Biochemist: The target is methionine--tRNA ligase from Phycisphaerae, and the design is an 89-residue minibinder.

Target: MSSETTTTPANPEAQAPKGKPEITFDDFAKIDLRVAKILSAEPHPNADRLLKLQLDDGSGTPRQICAGIREQYSPEDLVGRSIVIVANLAPRKLRGEESRGMLLAASNADKGSDDRSVVVLTPMSEIEPGSVVS

Starting design: GKLKKIAEFYLELMEEAKQDAEQYPEKGAKLAAQLQEYIDAVKAGKMEEVIDGFIDAVKELKKMEPFNMQDYYIDMLEDAEKQKKELAQ

Computed backbone of the complex, before any changes:
């Protein structure tokens, strides 16, 4: 109730989405959040809406993720930038390409589809790839 | 030929969708089982009988998944519908 609006729909759905239930610190501690640096970015070969990213996650071996941010970001603008990832999601295959984790992005999904923004999260200052986020 | 390529296309998507459903052991279990039946049907040469069921299963997955997976499923649905139209020709 506290996170839900009952107002008539004069575009109140442009507001922030409803909050999720409370969790414990044990729940949060299960999530391995890290800084990663984008080494390369290219269009996904099989999915027009996706980018395929190679990341420096501090492990010494590049990590591939696929992300649905192509509408908002060109590959050229992403290389060299740092992002925040969930590093311990089980790997998934997205249209034939492995994705080992996911990046964090913010969205104004309640603003209607034509004006929707997706903004990738980045550290405010330079920090080494693989740095733990908490 | 053409039919073999289309079958391989659907099998790849069905396998990925099944793995996605398996990430949800309780609410995804029924869907994963349905997707396996569709995979088996395609392998048995009955692809046309299960395409609509597969498309509906992907729509159900899309409802389960977080915001940042939406474009992946939209892309999958668009391609599955496009391939269905080509199969009908």
């Amino acid at each position: 109730m506290s996170s839900e609006t009952t107002t008539t729909p004069a575009n109140p759905e442009a507001q922030a989405p409803k909050g999720k239930p409370e969790i414990t610190f044990d729940d949060f501690a299960k999530i391995d959040l890290r800084v990663a640096k984008i080494l390369s970015a290219e269009p996904h070969p099989n999915a027009d809406r996706l980018l395929k990213l190679q990341l420096d996650d501090g492990s010494g071996t590049p990590r591939q993720i696929c992300a649905g941010i192509r509408e908002q970001y060109s590959p050229e603008d992403l290389v060299g930038r740092s992002i925040v990832i969930v590093a311990n999601l089980a790997p998934r295959k997205l249209r034939g390409e492995e994705s080992r984790g996911m990046l964090l992005a913010a969205s104004n999904a309640d603003k209607g589809s034509d004006d929707r923004s997706v903004v990738v999260l980045t550290p405010m200052s330079e920090i080494e790839p693989g740095s733990v986020v908490s | 030929g053409k039919l073999k390529k289309i079958a391989e296309f659907y099998l790849e998507l069905m396998e990925e969708a099944k793995q996605d459903a398996e990430q949800y052991p309780e609410k995804g279990a029924k869907l994963a089982a349905q997707l396996q039946e569709y995979i088996d049907a395609v392998k048995a040469g009955k692809m046309e009988e299960v395409i609509d069921g597969f498309i509906d299963a992907v729509k159900e997955l899309k409802k389960m998944e977080p915001f940042n997976m939406q474009d992946y499923y939209i892309d999958m649905l668009e391609d599955a519908e496009k391939q269905k139209k080509e199969l009908a020709q």

How does the binder sit?

Structural biologist: Its first helix lies along target residues R92 to G96. Its fourth helix sets F67 against target V118 and Y72 against target L50 and L94, while several binder acids pair with target R49, R92 and R95. All the structures and binding effects here come from computation, not measurement.

Biochemist: Binder Q70, in the fourth helix, has no steady target contact. What happens to binding with Q70E?

Structural biologist: Predicted binding increases, and this variant becomes the current lead. E70 rests against target K111, which also gains a salt bridge from binder E65 as that residue leaves target R92. Extra negative charge probably suits this basic loop.

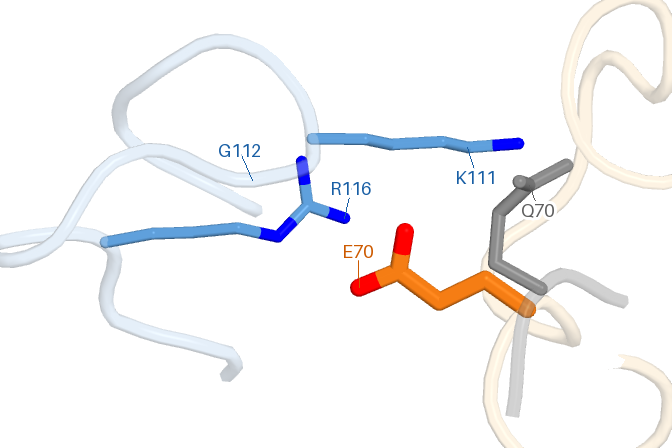
Q70E near target K111, G112 and R116, with the old side chain gray, the new one orange and target residues blue. Here and below, any dashes link polar atoms that lie close in one sampled model; only those that persist from model to model count as bonds in the text.

Biochemist: Binder E65, in a loop, holds target K111 by that salt bridge and a backbone hydrogen bond. Would E65N compromise the hold?

Structural biologist: Yes, the hold is predicted to loosen. N65 has no steady partner, and binder N68 loses its hydrogen bonds to the target. The charge may help position this whole stretch.

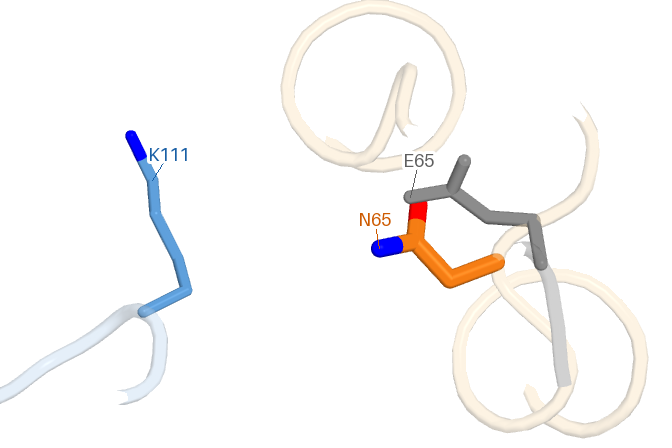
E65N with target K111.

Biochemist: In the fourth helix, N68 hydrogen-bonds to target R116 and the A105 backbone, while D79 pairs with target R95. How does binding shift with N68D/D79L?

Structural biologist: It shifts sharply downward in the prediction. D68 only grazes the target around M102 and L103, and L79 lies against R95 without a charge to offer. Lost polar contacts could explain it, though this variant cannot separate the swaps.

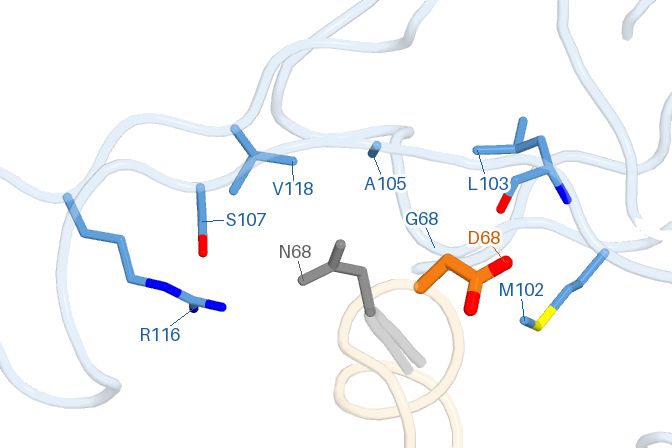
N68D with target M102, L103, A105 and R116.

Biochemist: Binder I74, on the same helix, leans on target R49. Would I74W hurt the grip?

Structural biologist: Yes, it is expected to weaken it greatly. W74 still meets R49, but binder N68 trades its hydrogen bonds for one to the target's L103 backbone. The bulky ring may nudge the helix out of place.

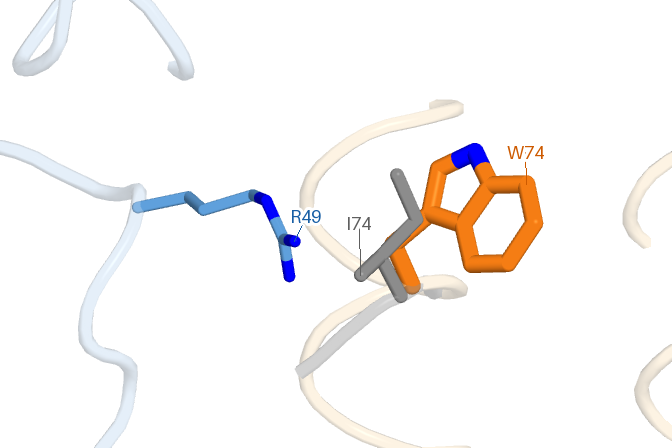
I74W with target R49.

Biochemist: Back to binder D79 and its salt bridge with target R95. Is D79Q neutral for binding?

Structural biologist: Yes, about neutral as modelled, so the current lead keeps D79. Q79 hardly reaches R95, which suggests this salt bridge is dispensable.

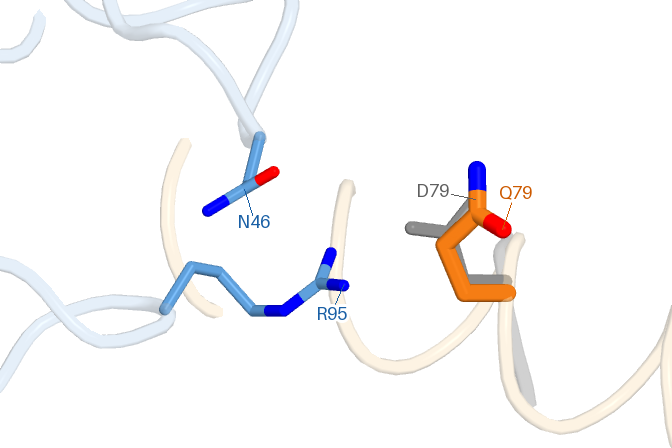
D79Q with target N46 and R95.

Biochemist: Binder E16, in the first helix, lies against target K93 and L94 and hydrogen-bonds to the backbone of R95 and G96. What happens with E16A?

Structural biologist: Predicted binding decreases steeply. Alanine just brushes K93 and makes neither bond. The glutamate probably anchors this target loop, since carboxylates readily accept hydrogen bonds from exposed backbone amides.

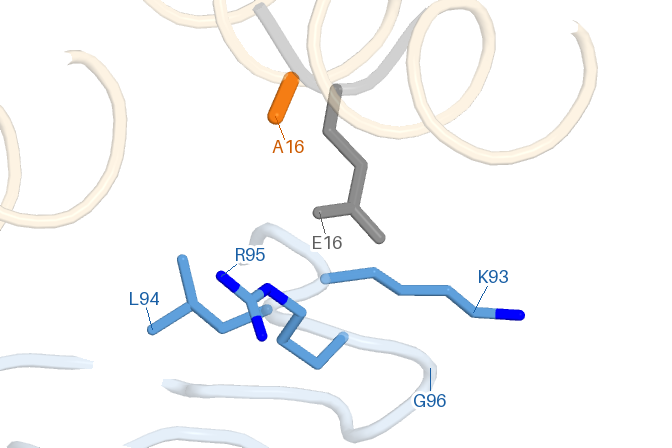
E16A with target K93, L94, R95 and G96.

Biochemist: In the fourth helix, D71 touches target R49, and Y72 covers target L50, L94 and R95. Would D71Y/Y72L compromise the hold?

Structural biologist: Yes, severely, by the prediction. Y71 still touches R49, and L72 keeps both leucines but loses R95. Binder N68 also loses its bond to target A105. Leucine may fill the aromatic ring's space poorly, or tyrosine may crowd position 71.

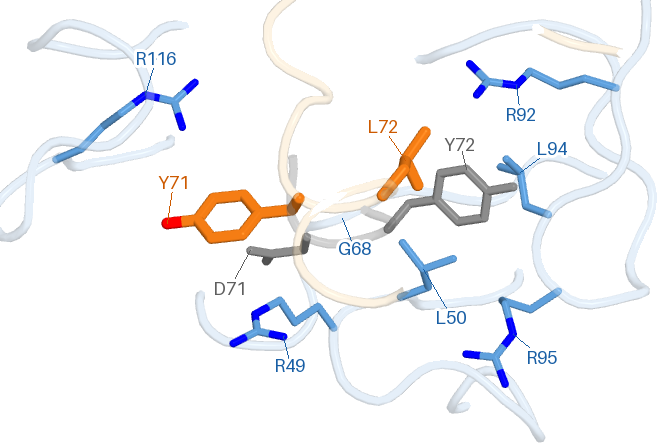
D71Y/Y72L with target R49, L50, L94 and R95.

Biochemist: Further along, binder D75 touches target A47, hydrogen-bonds to the D48 backbone and pairs with R95. Binder E78 pairs with target R49. How does binding shift with D75M/E78L?

Structural biologist: Computed binding shifts far downward. M75 settles against target A47, R49 and L50, while L78 scarcely meets R49. Hydrophobic contact seems a poor substitute for the polar network these acids make together.

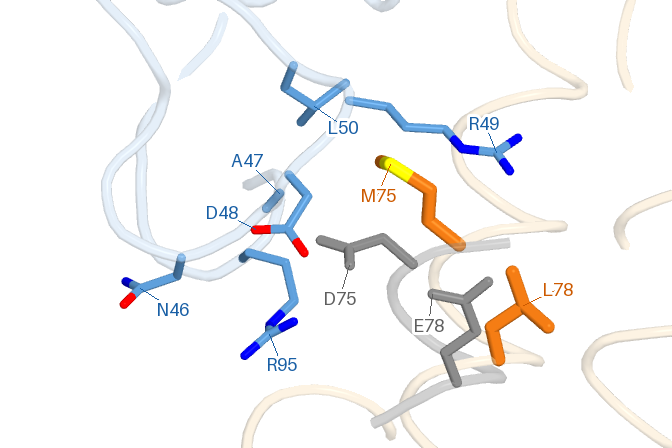
D75M/E78L with target A47, D48, R49, L50 and R95.

Biochemist: Binder E16 both lies along target K93 and L94 and bonds to the backbone beyond them. Would E16L hurt the grip?

Structural biologist: Yes, it is predicted to be much weaker. The binder's placement is too uncertain to describe new contacts. Leucine's side chain cannot hydrogen-bond, so a cause shared with alanine is plausible.

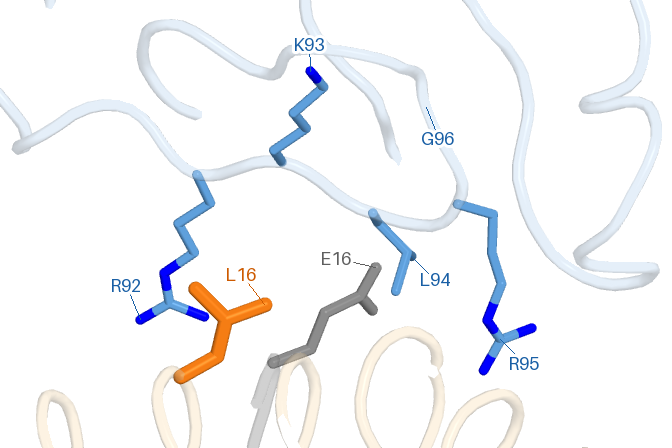
E16L with target R92 through G96.

Biochemist: Binder L13, in the first helix, rests on target R95. Is L13V a neutral change?

Structural biologist: No, it is predicted to be beneficial, and it joins Q70E in the current lead. V13 keeps the contact, while binder F9 now touches R95 and binder E12 forms a salt bridge with it. The smaller side chain may let its neighbours close around the arginine.

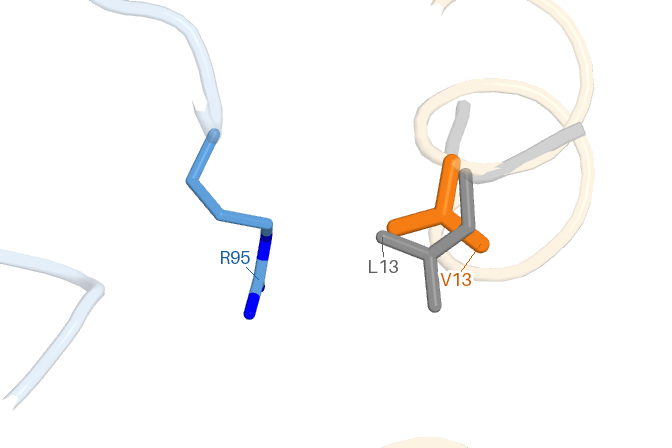
L13V with target R95.

Biochemist: Binder E16 still bonds to the backbone of target R95 and G96, and binder E78 pairs with target R49. What happens with E16D/E78G?

Structural biologist: Binding is expected to decrease. D16 keeps only the bond to R95, and G78 has no steady contact. Shorter reach, a lost salt bridge and glycine's tendency to loosen helices could each contribute.

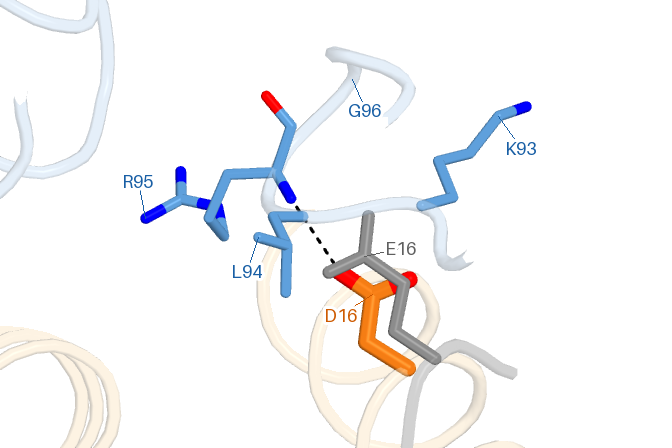
E16D with target K93, L94, R95 and G96.

Biochemist: Binder D20, in the first helix, pairs with target R92. Binder D71 touches target R49 and sits near the target's own E71. Would D20G/D71P compromise the hold?

Structural biologist: Unlikely; the predicted hold tightens greatly, and both swaps enter the current lead. P71 fits against target R49 and G68. G20 has little contact with R92, which now pairs with binder E65, and binder F67 gains target A105. Proline removes a likely charge repulsion and is often tolerated near a helix's start, but neither swap can be credited alone.

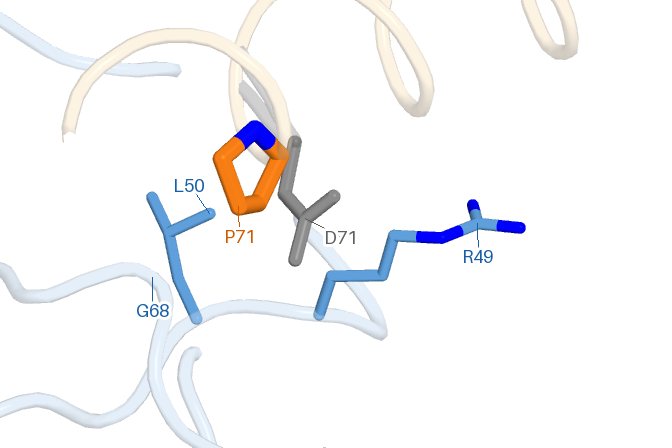
D71P with target R49, L50 and G68.

Biochemist: Binder Y73, in the fourth helix, hydrogen-bonds to target R92. How does binding shift, if at all, with Y73W?

Structural biologist: It doesn't shift appreciably in the prediction, so Y73 stays. W73 only skims R92, suggesting that the hydrogen bond adds little.

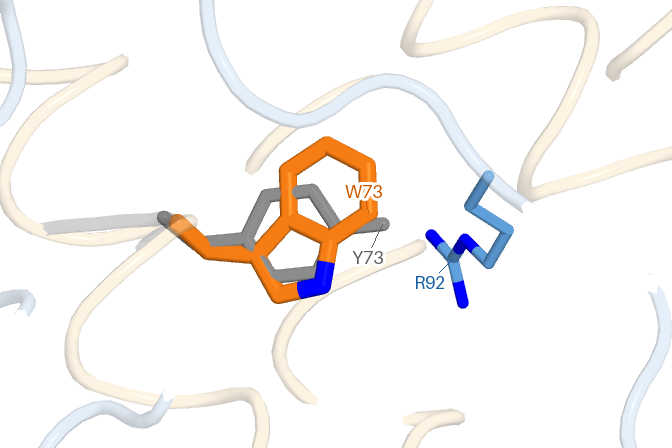
Y73W with target R92.

Biochemist: Binder M69, early in that helix, sits against target L94. Would M69K hurt the grip?

Structural biologist: Yes, modelled binding weakens drastically. K69 leaves L94 and merely grazes target R116. Contacts change elsewhere too, with binder V13 and E16 no longer resting on target R95. A positive charge probably fits badly at a hydrophobic spot flanked by arginines.

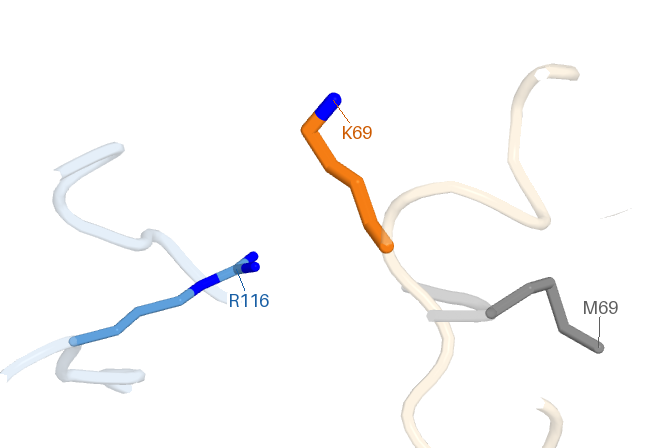
M69K with target R116, the old binder laid onto the new pose.

Biochemist: Binder N68 now touches target M102 and hydrogen-bonds to the L103 backbone. Is N68G neutral?

Structural biologist: Yes, it is predicted to be roughly neutral, and N68 stays. The new glycine makes only faint contact with the target's G68. The asparagine's contacts appear optional in the current lead, though that doesn't show an aspartate would be harmless.

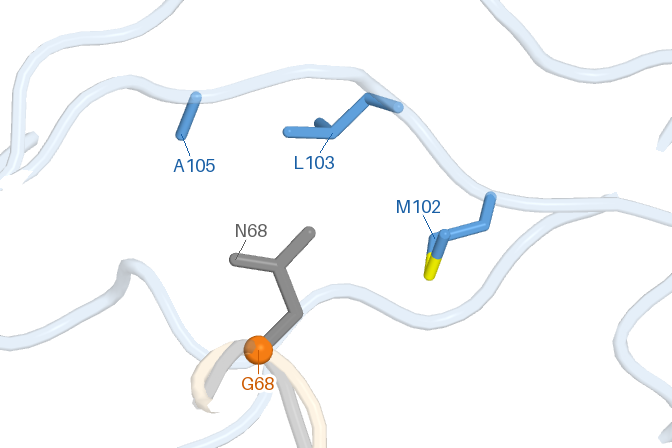
N68G with target M102, L103 and A105.

Biochemist: Binder Q19, in the first helix, lies on target R92 and hydrogen-bonds to the backbone of P91 and K93. What happens with Q19Y?

Structural biologist: Predicted binding stays put, and the swap isn't kept. Y19 retains the P91 bond and the R92 contact but loses the K93 bond. The ring's broader surface may make up the difference.

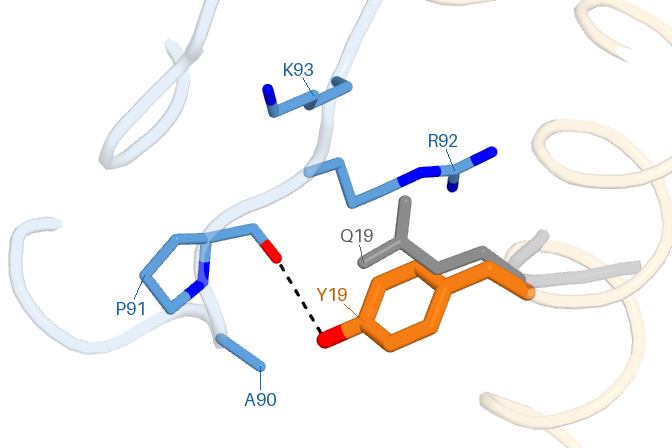
Q19Y with target A90, P91, R92 and K93.

Biochemist: Binder E16 now lies along target K93, L94 and R95, with both backbone bonds intact. Would E16D alone compromise the hold?

Structural biologist: Yes, the computed hold is weaker. D16 again bonds only to the R95 backbone, and binder Q19 loses its bond to target P91. Since the charge is unchanged, glutamate's extra reach seems to matter.

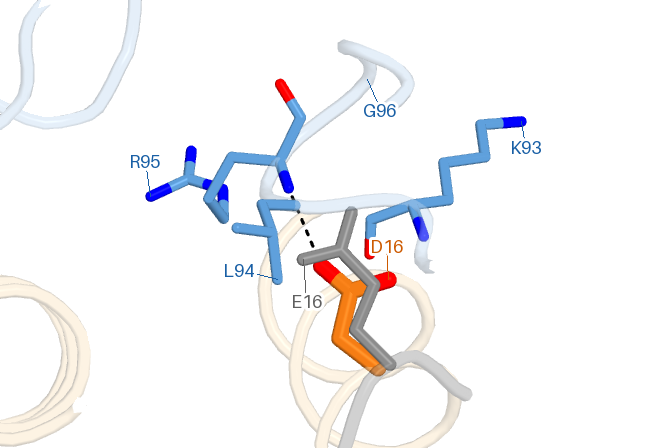
E16D with target K93 through G96.

Biochemist: Binder E12, in the first helix, has its salt bridge with target R95. How does binding shift with E12D?

Structural biologist: Hardly at all, as predicted here, so E12 stays. D12 has no steady contact, and binder F9 leaves R95 while binder Y72 gains it. The arginine may have enough other partners.

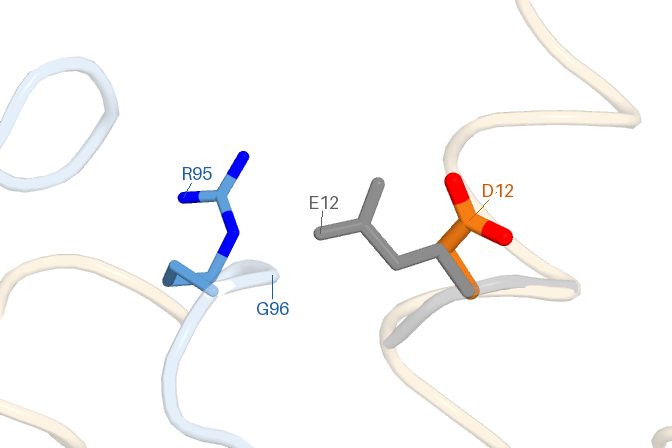
E12D with target R95 and G96.

Biochemist: Binder F67, at the start of the fourth helix, nestles among target A105, A106, S107, K111 and V118. Would F67Y hurt the grip?

Structural biologist: Yes, it is expected to weaken binding. Y67 keeps only K111. The added hydroxyl probably lacks room or a partner against these largely nonpolar strands.

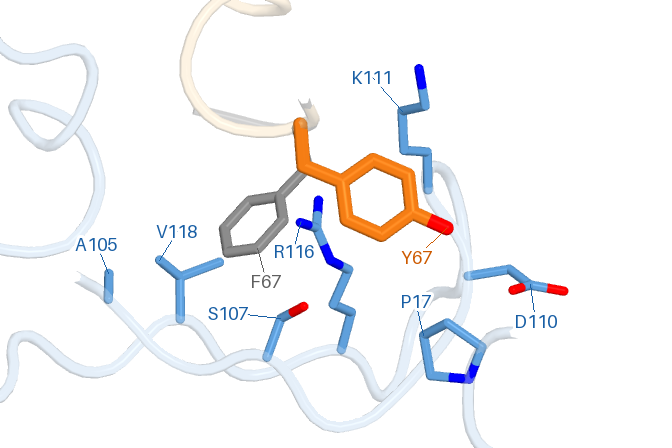
F67Y with target A105, S107, K111 and V118.

Biochemist: Which design comes out best overall?

Structural biologist: The one carrying L13V/D20G/Q70E/D71P. It is predicted to bind far better than the starting design, and its interface is modelled with confidence.

Final design: GKLKKIAEFYLEVMEEAKQGAEQYPEKGAKLAAQLQEYIDAVKAGKMEEVIDGFIDAVKELKKMEPFNMEPYYIDMLEDAEKQKKELAQ

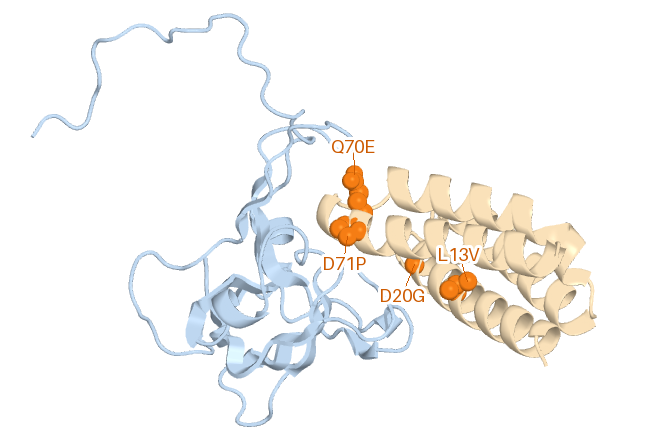
The final complex, with the target pale blue, the binder pale orange and side chains that differ from the start as orange spheres.

Biochemist: So what does this target want from a binder?

Structural biologist: The predictions favor an acidic face with well-fitted hydrophobic anchors. Binder position 16 wants glutamate, long enough to reach the backbone of target R95 and G96. Position 67 prefers phenylalanine against target A105 and V118, and position 69 a nonpolar side chain such as methionine on target L94. Valine at 13 beside target R95 helps, as does glutamate at 70 near target K111 and R116.

Paired swaps give less specific support for glycine at 20 with proline at 71, and for keeping binder Y72, D75 and E78. Binder positions 12, 19, 68, 73 and 79 each tolerate a swap, so not every salt bridge or hydrogen bond appears to count. The predictions argue against shortening E16 or making it hydrophobic, adding a hydroxyl at 67, placing lysine at 69 or tryptophan at 74, and replacing both acids at 75 and 78 with hydrophobic residues.